Reshaping an antibody Fv against a bacterial acetyltransferase

The starting design is an antibody Fv whose loops sit across two helices of a bacterial acetyltransferase and the turn joining them.

Target: MNNTKVAETIRLACLEAALEAYENAGISGLCAEGRWECAVQAIRDLNLESILSTPDSAHKDKSDISN

Starting design: VH: QVQLPESGPRLVKPSETLSLTCSVSGESVNNVKSSWTWIRQHPGKGLEWIGNIASKDHTEYSPSLKTRLTISIDTSKNQFYLRLNSATAADTAVYYCARKYVRWSGGRPYIFLMDVWGQGTTVTVSS VL: DIVMTQSPLSLPVTPGEPASISCRSSQSVRGRRGITYLDWYLQKPGQSPQLLIYLASNRASGVPDRFSGSGSGTYFTLKISRVEAEDVGVYYCMQWRVAPRTFGQGTKVEIK

This is the structural model for those sequences.
Amino acid sequence: MNNTKVAETIRLACLEAALEAYENAGISGLCAEGRWECAVQAIRDLNLESILSTPDSAHKDKSDISN
Amino acid sequence: QVQLPESGPRLVKPSETLSLTCSVSGESVNNVKSSWTWIRQHPGKGLEWIGNIASKDHTEYSPSLKTRLTISIDTSKNQFYLRLNSATAADTAVYYCARKYVRWSGGRPYIFLMDVWGQGTTVTVSS
Amino acid sequence: DIVMTQSPLSLPVTPGEPASISCRSSQSVRGRRGITYLDWYLQKPGQSPQLLIYLASNRASGVPDRFSGSGSGTYFTLKISRVEAEDVGVYYCMQWRVAPRTFGQGTKVEIK
Repeated sequence: MNNTKVAETIRLACLEAALEAYENAGISGLCAEGRWECAVQAIRDLNLESILSTPDSAHKDKSDISN
Repeated sequence: QVQLPESGPRLVKPSETLSLTCSVSGESVNNVKSSWTWIRQHPGKGLEWIGNIASKDHTEYSPSLKTRLTISIDTSKNQFYLRLNSATAADTAVYYCARKYVRWSGGRPYIFLMDVWGQGTTVTVSS
Repeated sequence: DIVMTQSPLSLPVTPGEPASISCRSSQSVRGRRGITYLDWYLQKPGQSPQLLIYLASNRASGVPDRFSGSGSGTYFTLKISRVEAEDVGVYYCMQWRVAPRTFGQGTKVEIK
């Protein structure tokens, strides 16, 4: 995977993690600050090695909850 | 760890205010990543969501109760409260408090669970 | 309001046999990112409800693997592969996609 593909893969993973955490926090009834903090924490908690080790097969592994 | 005992009067007269307390231990009630919930269960019936509150007084109320309902936080006592005005016999129930909070699963998606509940307190509304 | 309808409302079971409970919602409980906001709870006699399954199919911590959840959109199933005596109680599905959050009527599981 070249440097541009790596960078784009990580950017997309960060975006999806943050947006998902923000939405779930909102539905759970958190205030705006809480939603923001959950979104930021989702980015911090990403497992970059896992993301980079499954670039082409990721569509089958993108379930609602990872195990 | 986190515990949520409910407390308050067992008997409330019709037209008076039903007031309950949930005492939170093991976590700050003002944690911006948690939502604090009231749920009730009428005699011999199922569960009914009443409402929830989060930090900065961010509230969400059941539409059927909204006009009589107030949920509030007291950070200094680490408690949250239920007030239901103009009580009737239809408000007779077991009342539960619960916490909805994020569980970090080591990846995506982040999940919010209501896995911590109080033991419940029975309130009877009658003359 | 999203109405949650459970079937059956009463489920007498024989220990060791499978059991299945269904839950139907009047509207989709799937969010726009594909997450299904449907949880299952068990209330054992004399106890507070306890979380069994979250987001339709995920077992909560400490829940035995004989419990499984499935479904999407508006129809959901909770299965117990081999019922044990400790599984008696009332099972509730709950949606939290939109306010008000709503529960099914409950399914009472009891030993024949």

All structures are computed, and each effect comes from a model's assessment of the predicted interface, not from measurement. Numbering is sequential along each chain. Binder residues are marked HC (heavy chain) or LC (light chain); unmarked residues are the target's.

HC Tyr110 and HC Phe112 lie between the helices, the tyrosine hydrogen-bonding to Asn24, Gln41 and Asp45. HC Ala54 and HC His58 cover Leu30 in the turn, while LC Arg101 hydrogen-bonds to the backbone of Ile27 and Ser28. At the edges, HC Lys56 pairs with Glu33 and LC Arg33 with Glu16. Each mutant is compared with the template, the best design so far, which stays unless outperformed.

1. What happens with HC Ala54 to Glu, HC Tyr110 to Phe, LC Thr36 to Ser and LC Arg97 to Thr? Result: Predicted affinity is far lower. The model cannot place this mutant reliably, so only the old contacts offer clues. HC Glu54 would bring charge against hydrophobic Leu30, and HC Phe110 lacks the hydroxyl for bonding to Asp45. The LC positions had little contact. No single cause is isolated.

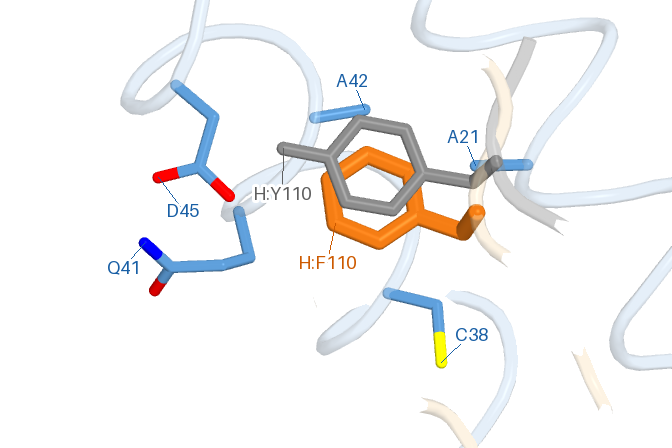
HC Tyr110 to Phe near Ala21, Gln41 and Asp45, with the old side chain gray, the new one orange and target residues blue. Throughout, dashed lines are the polar contacts of just the one model drawn; the discussion ignores those that don't recur across predictions.

2. How do HC Lys33 to Phe and HC Ser35 to Val fare? Result: The mutant outperforms in silico and becomes the template. HC Phe33 rests against Glu37 and Cys38, as the lysine did. HC Val35 trades a hydrogen bond to the Ser28 backbone for contact with Gly29 and Leu30, and LC Arg32 gains a salt bridge to Glu23. Nonpolar cover plausibly suits Leu30 and Cys38, though the substitutions share the credit.

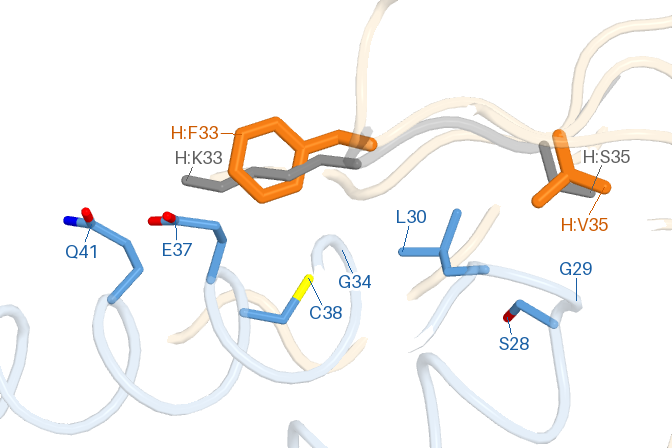
HC Lys33 to Phe and HC Ser35 to Val, with Gly29, Leu30, Glu37 and Cys38.

3. What about HC Val35 to Phe with HC Trp104 to Tyr? Result: The pair is predicted to be very harmful. No dependable complex emerges. The valine sat against Gly29 and Leu30, where a rigid ring may not fit, and the tryptophan lay on Cys38 and Gln41. Either substitution could be responsible.

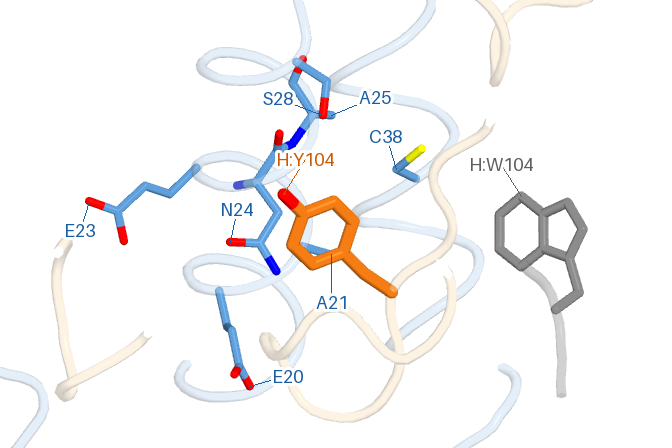
HC Trp104 to Tyr, with the mutant laid onto the template's pose and Asn24, Ser28 and Cys38 drawn.

4. Do HC Val35 to Ala and HC Gly107 to Asp make a difference? Result: Predicted affinity is essentially unchanged. HC Ala35 only grazes Ser28 and Leu30, and HC Asp107 brushes Ser50 where glycine brushed Asp45. HC Trp104 adds contact with Ala42 and Asp45, perhaps offsetting the thinner cover on the turn.

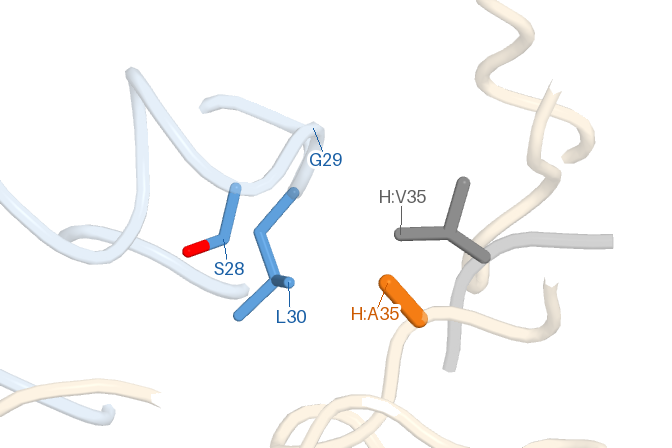
HC Val35 to Ala beside Ser28, Gly29 and Leu30.

5. What follows from HC Phe33 to Trp, HC Val35 to Arg, HC Gly107 to Ser and LC Arg32 to Ile? Result: This mutant underperforms in silico. HC Trp33 extends to Gln41, while HC Ser107 stays marginal. HC Arg35 bonds to the Ser28 backbone but gives up Gly29 and Leu30, and LC Ile32 has a backbone hydrogen bond to Glu23 in place of the salt bridge. Lost nonpolar cover and charge pairing may both contribute.

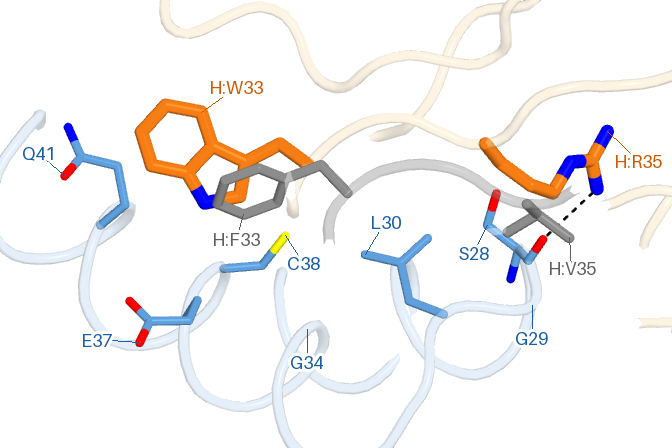
HC Phe33 to Trp and HC Val35 to Arg, with Ser28, Leu30, Cys38 and Gln41.

6. Where do HC Ser34 to Asn, HC Val35 to Phe, LC Arg33 to Gly and LC Arg101 to Asn lead? Result: Predicted affinity is much lower. The binding position becomes uncertain, as in the earlier HC Phe35 mutant. The template's LC Arg33 lay along Leu19, Glu20 and Glu23, and LC Arg101 held the Ile27 backbone. Their shorter replacements probably cannot reach, so there are several suspects.

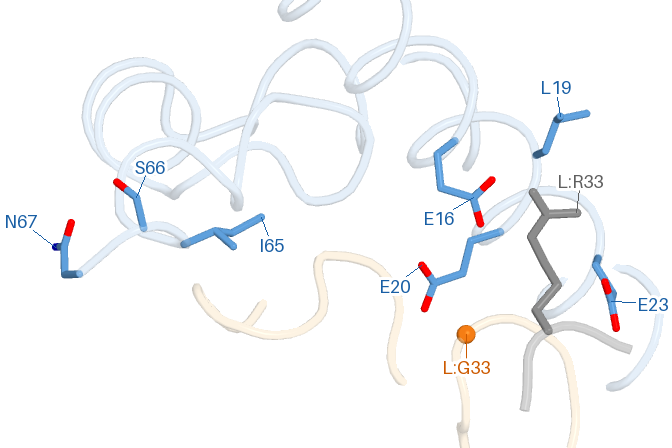
LC Arg33 to Gly near Glu16, Leu19, Glu20 and Glu23.

7. What if HC Ser34 to Asn is paired with HC Gly107 to Pro? Result: The combination is predicted to be harmless. HC Asn34 skims Leu30 just as serine did, and HC Pro107 loses a faint contact with Asp45. The salt bridge from LC Arg32 to Glu23 disappears without evident cost. HC Asn34 alone therefore seems unlikely to explain the previous mutant.

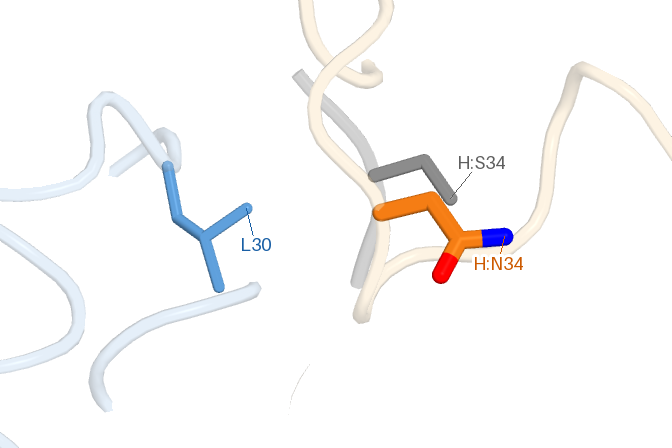
HC Ser34 to Asn beside Leu30.

8. How does the design respond to HC Arg108 to Met and LC Trp96 to Ile? Result: It performs about equally in silico. HC Met108 loses the salt bridge to Glu20, and LC Ile96 scarcely reaches Ile27, whereas tryptophan covered Ile27 and Ser28. LC Arg32 gains a backbone hydrogen bond to Glu23. Neither lost interaction appears essential here.

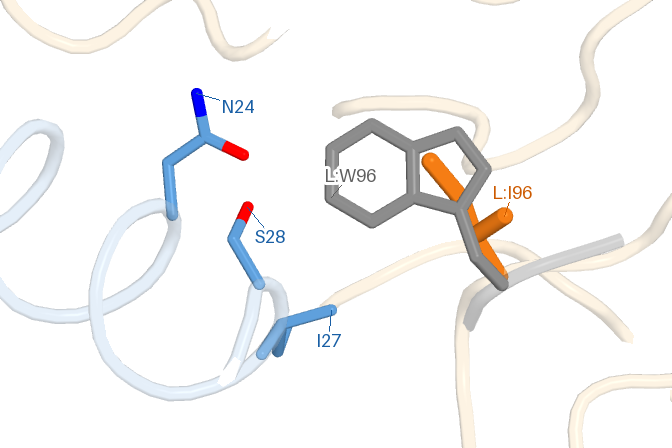
LC Trp96 to Ile, with Asn24, Ile27 and Ser28.

9. What comes of HC Val32 to Thr, HC Val35 to Arg, HC Gly107 to Ser and HC Pro109 to Phe? Result: The mutant underperforms badly in silico. HC Thr32 exchanges contact with Glu33 and Gly34 for a hydrogen bond to Glu37. HC Arg35 again bonds to Ser28 and leaves Leu30. HC Ser107 makes no lasting contact, and HC Phe109 only brushes Ala42, where proline nestled against Gln41 and Ala42. The new hydrogen bonds apparently fail to repay the lost packing.

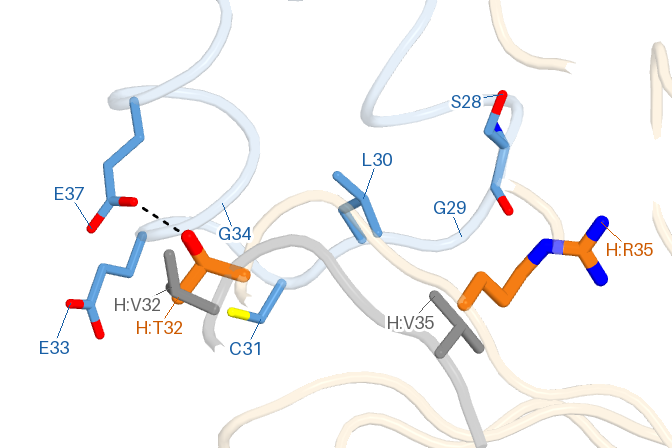
HC Val35 to Arg and HC Val32 to Thr, with Ser28, Leu30, Glu33 and Glu37.

10. And HC Trp104 to Phe with LC Ala99 to Val? Result: Predicted affinity is higher, and this mutant becomes the template. HC Phe104 keeps the contacts with Cys38 and Gln41, while LC position 99 stays clear of the target. HC Arg108 now reaches Ala42, and HC Tyr110 adds packing against Gln41 and a hydrogen bond to the Ala42 backbone. The smaller, nonpolar ring may let the loop settle closer, but an indirect contribution from LC Val99 remains possible.

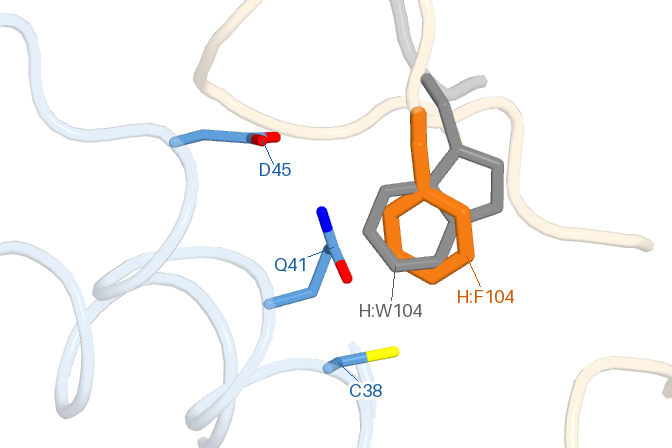
HC Trp104 to Phe, with Cys38, Gln41 and Asp45.

11. What is the effect of HC Val35 to Leu, HC Arg108 to Tyr, HC Tyr110 to Lys and LC Arg33 to Lys? Result: The set is predicted to be harmful. HC Leu35 retains Gly29 and Leu30, but HC Tyr108 loses Ala17, Glu20 and Ala42. HC Lys110 forms a salt bridge with Asp45 while surrendering the tyrosine's bonds to Asn24, Gln41 and Ala42. LC Lys33 pairs with Glu16 but no longer Glu23. The cost may be cumulative.

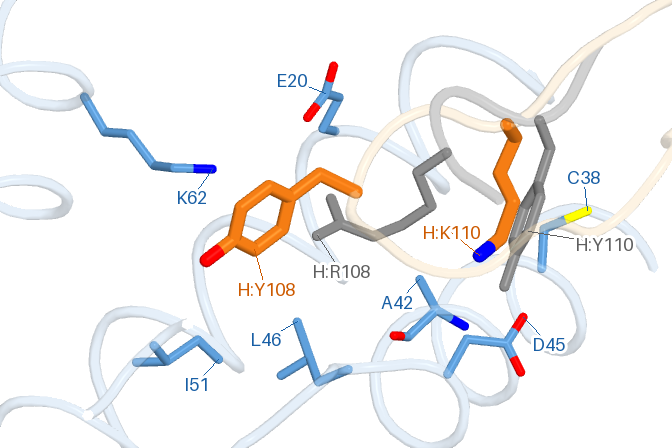
HC Tyr110 to Lys and HC Arg108 to Tyr, with Glu20, Ala42 and Asp45.

12. Do HC Gly106 to Pro and LC Tyr37 to Trp shift the balance? Result: Predicted affinity holds roughly level. LC Trp37 spreads across Asn24, Ile27 and Ser28 but lacks the tyrosine's hydrogen bond to Asn24. HC Pro106 comes just within reach of Asp45, HC Gly107 gains a backbone bond there, and HC Arg108 loses Ala17 and Glu20. Gains and losses seem to cancel.

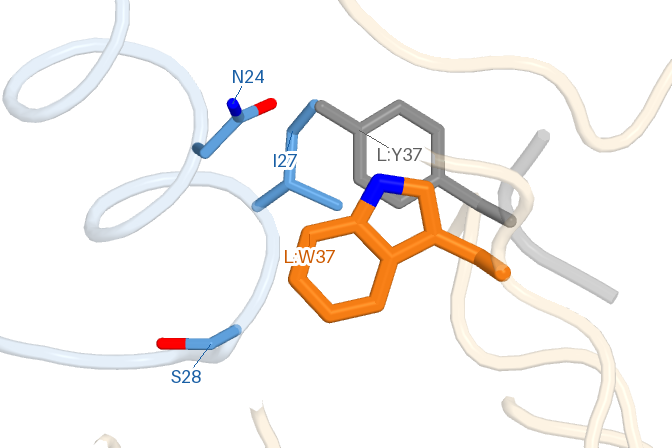
LC Tyr37 to Trp, with Asn24, Ile27 and Ser28.

13. How about LC Arg33 to Asn with LC Ala60 to Phe? Result: These substitutions are predicted to be neutral. LC Asn33 merely rests against Glu23, without the arginine's salt bridges to Glu16 and Glu23, and LC position 60 remains outside the interface. Charge pairs at an edge may be worth little because water competes for them.

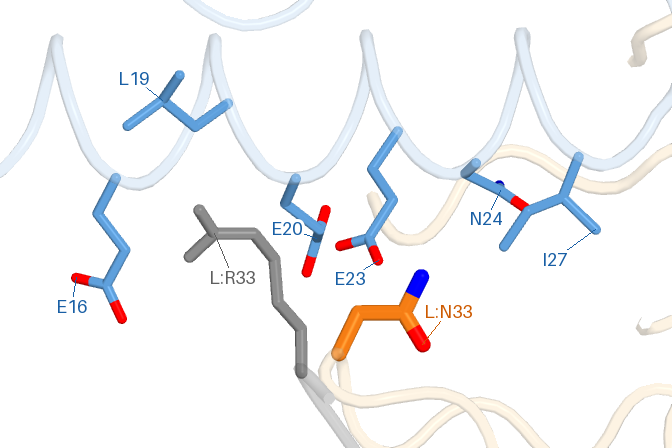
LC Arg33 to Asn, with Glu16, Glu20 and Glu23.

14. What do HC Tyr110 to Pro and LC Trp96 to Asn do? Result: The mutant roughly matches the template in silico. HC Pro110 keeps the Ala21 contact and the backbone bond to Asn24, but loses Gln41, Ala42 and Asp45. LC Asn96 hardly meets Ile27. The contacts do not explain why so much loss is tolerated, but it cautions against blaming the first mutant on a missing hydroxyl.

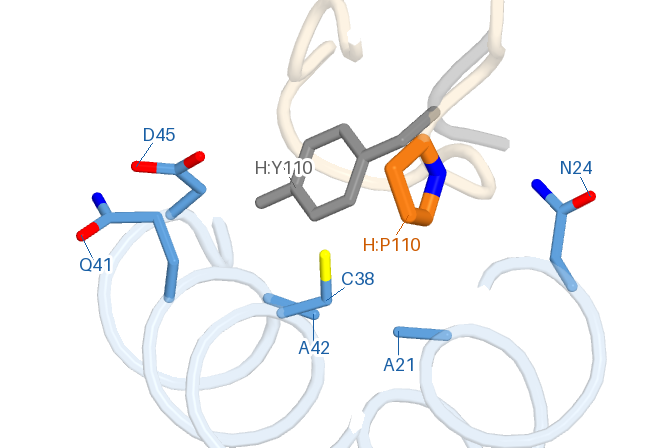
HC Tyr110 to Pro, with Ala21, Asn24, Gln41 and Asp45.

15. How do HC Ser34 to Lys, HC Val35 to Ala, LC Arg33 to His and LC Arg101 to Asn turn out? Result: Predicted affinity is sharply lower. HC Lys34 and HC Ala35 only skim the turn. LC His33 replaces the salt bridges with a hydrogen bond to Glu23, and LC Asn101 loses the Ile27 backbone. Since HC Ala35 and the loss of LC Arg33 were each tolerated in other mutants, suspicion falls on LC Asn101, although it is never tested alone.

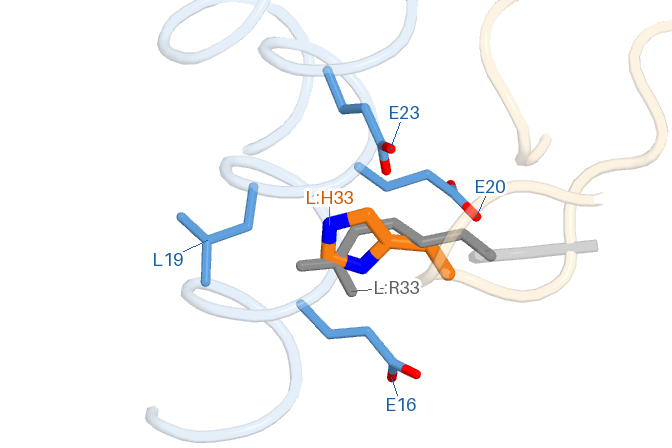
LC Arg33 to His, with Glu16, Leu19, Glu20 and Glu23.

16. What happens with HC His58 to Lys, HC Lys100 to Tyr, HC Phe112 to Tyr and LC Tyr37 to Trp? Result: The group is predicted to be helpful and gives the new template. HC Tyr100 packs against Ser28, which lysine only grazed. HC Tyr112 adds a hydrogen bond to the Ala25 backbone, though it leaves Leu30, as does HC Lys58, which keeps Cys31. LC Trp37 covers Asn24, Ile27 and Ser28, and LC Trp96 now bonds to the Ser28 backbone. Aromatic rings enclosing little Ser28 may explain the gain, but no substitution earns sole credit, and LC Trp37 was earlier part of a neutral pair.

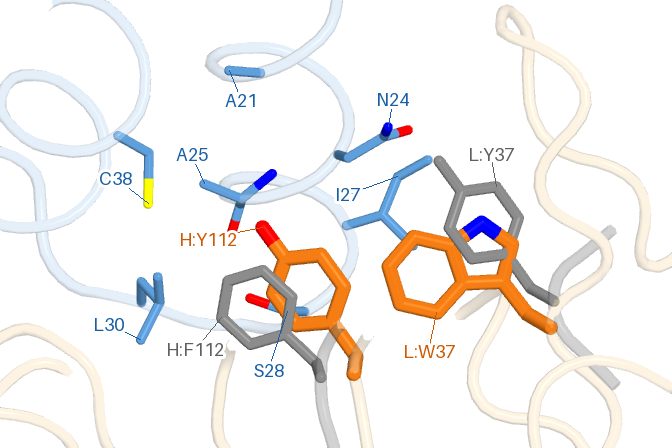
HC Phe112 to Tyr and LC Tyr37 to Trp, with Asn24, Ala25, Ile27 and Ser28.

17. What about HC Arg108 to Lys, HC Pro109 to Lys, LC Arg32 to Lys and LC Arg33 to His? Result: The mutant underperforms in silico. LC Lys32 keeps the salt bridge to Glu23, but HC Lys108 loses Glu20 and LC His33 loses Glu16. HC Lys109 makes no stable contact, and HC Val102 and HC Phe104 slip off Cys38. Those salt bridges were separately dispensable before, so their joint loss or a loop loosened by removing proline may be responsible.

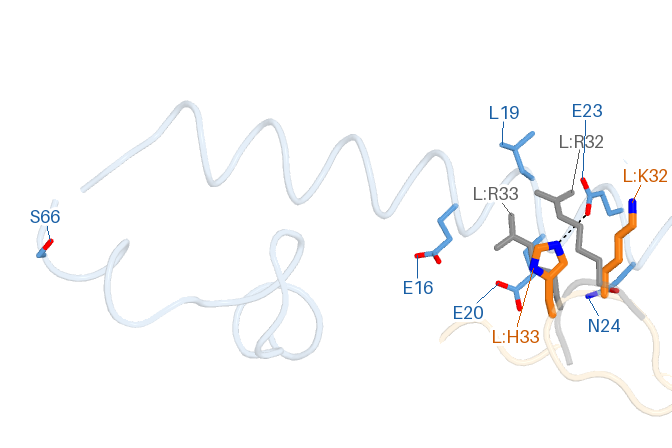
LC Arg33 to His and LC Arg32 to Lys, with Glu16, Glu20 and Glu23.

The best design is mutant 16, with predicted affinity far higher than the start and a confidently modelled interface. It carries HC Phe33, HC Val35, HC Lys58, HC Tyr100, HC Phe104, HC Tyr112, LC Trp37 and LC Val99.

Final design: VH: QVQLPESGPRLVKPSETLSLTCSVSGESVNNVFSVWTWIRQHPGKGLEWIGNIASKDKTEYSPSLKTRLTISIDTSKNQFYLRLNSATAADTAVYYCARYYVRFSGGRPYIYLMDVWGQGTTVTVSS VL: DIVMTQSPLSLPVTPGEPASISCRSSQSVRGRRGITWLDWYLQKPGQSPQLLIYLASNRASGVPDRFSGSGSGTYFTLKISRVEAEDVGVYYCMQWRVVPRTFGQGTKVEIK

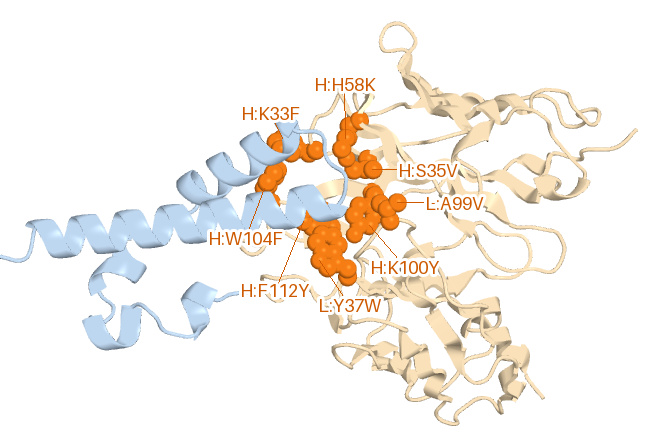
The whole final complex, with the target pale blue, the binder pale orange and side chains that differ from the start as orange spheres.

What does this target want from a binder? The predictions favor aromatic cover from Asn24 to Ser28, supplied by HC Tyr100, HC Tyr112 and LC Trp37, along with hydrogen bonds to the target backbone from HC Tyr112 and LC Arg101. They favor small nonpolar side chains against Leu30, as with HC Val35 and HC Ala54, and phenylalanine against Cys38 at HC positions 33 and 104.

HC Tyr110 spans the helices, and HC Arg108, LC Arg32 and LC Arg33 meet the acidic edge, but each of these interactions can be lost in some mutant without predicted cost. The predictions discourage large side chains at HC position 35, replacing HC Pro109 or LC Arg101, and giving up several edge contacts together. All of these preferences are inferred from substitutions made in combination.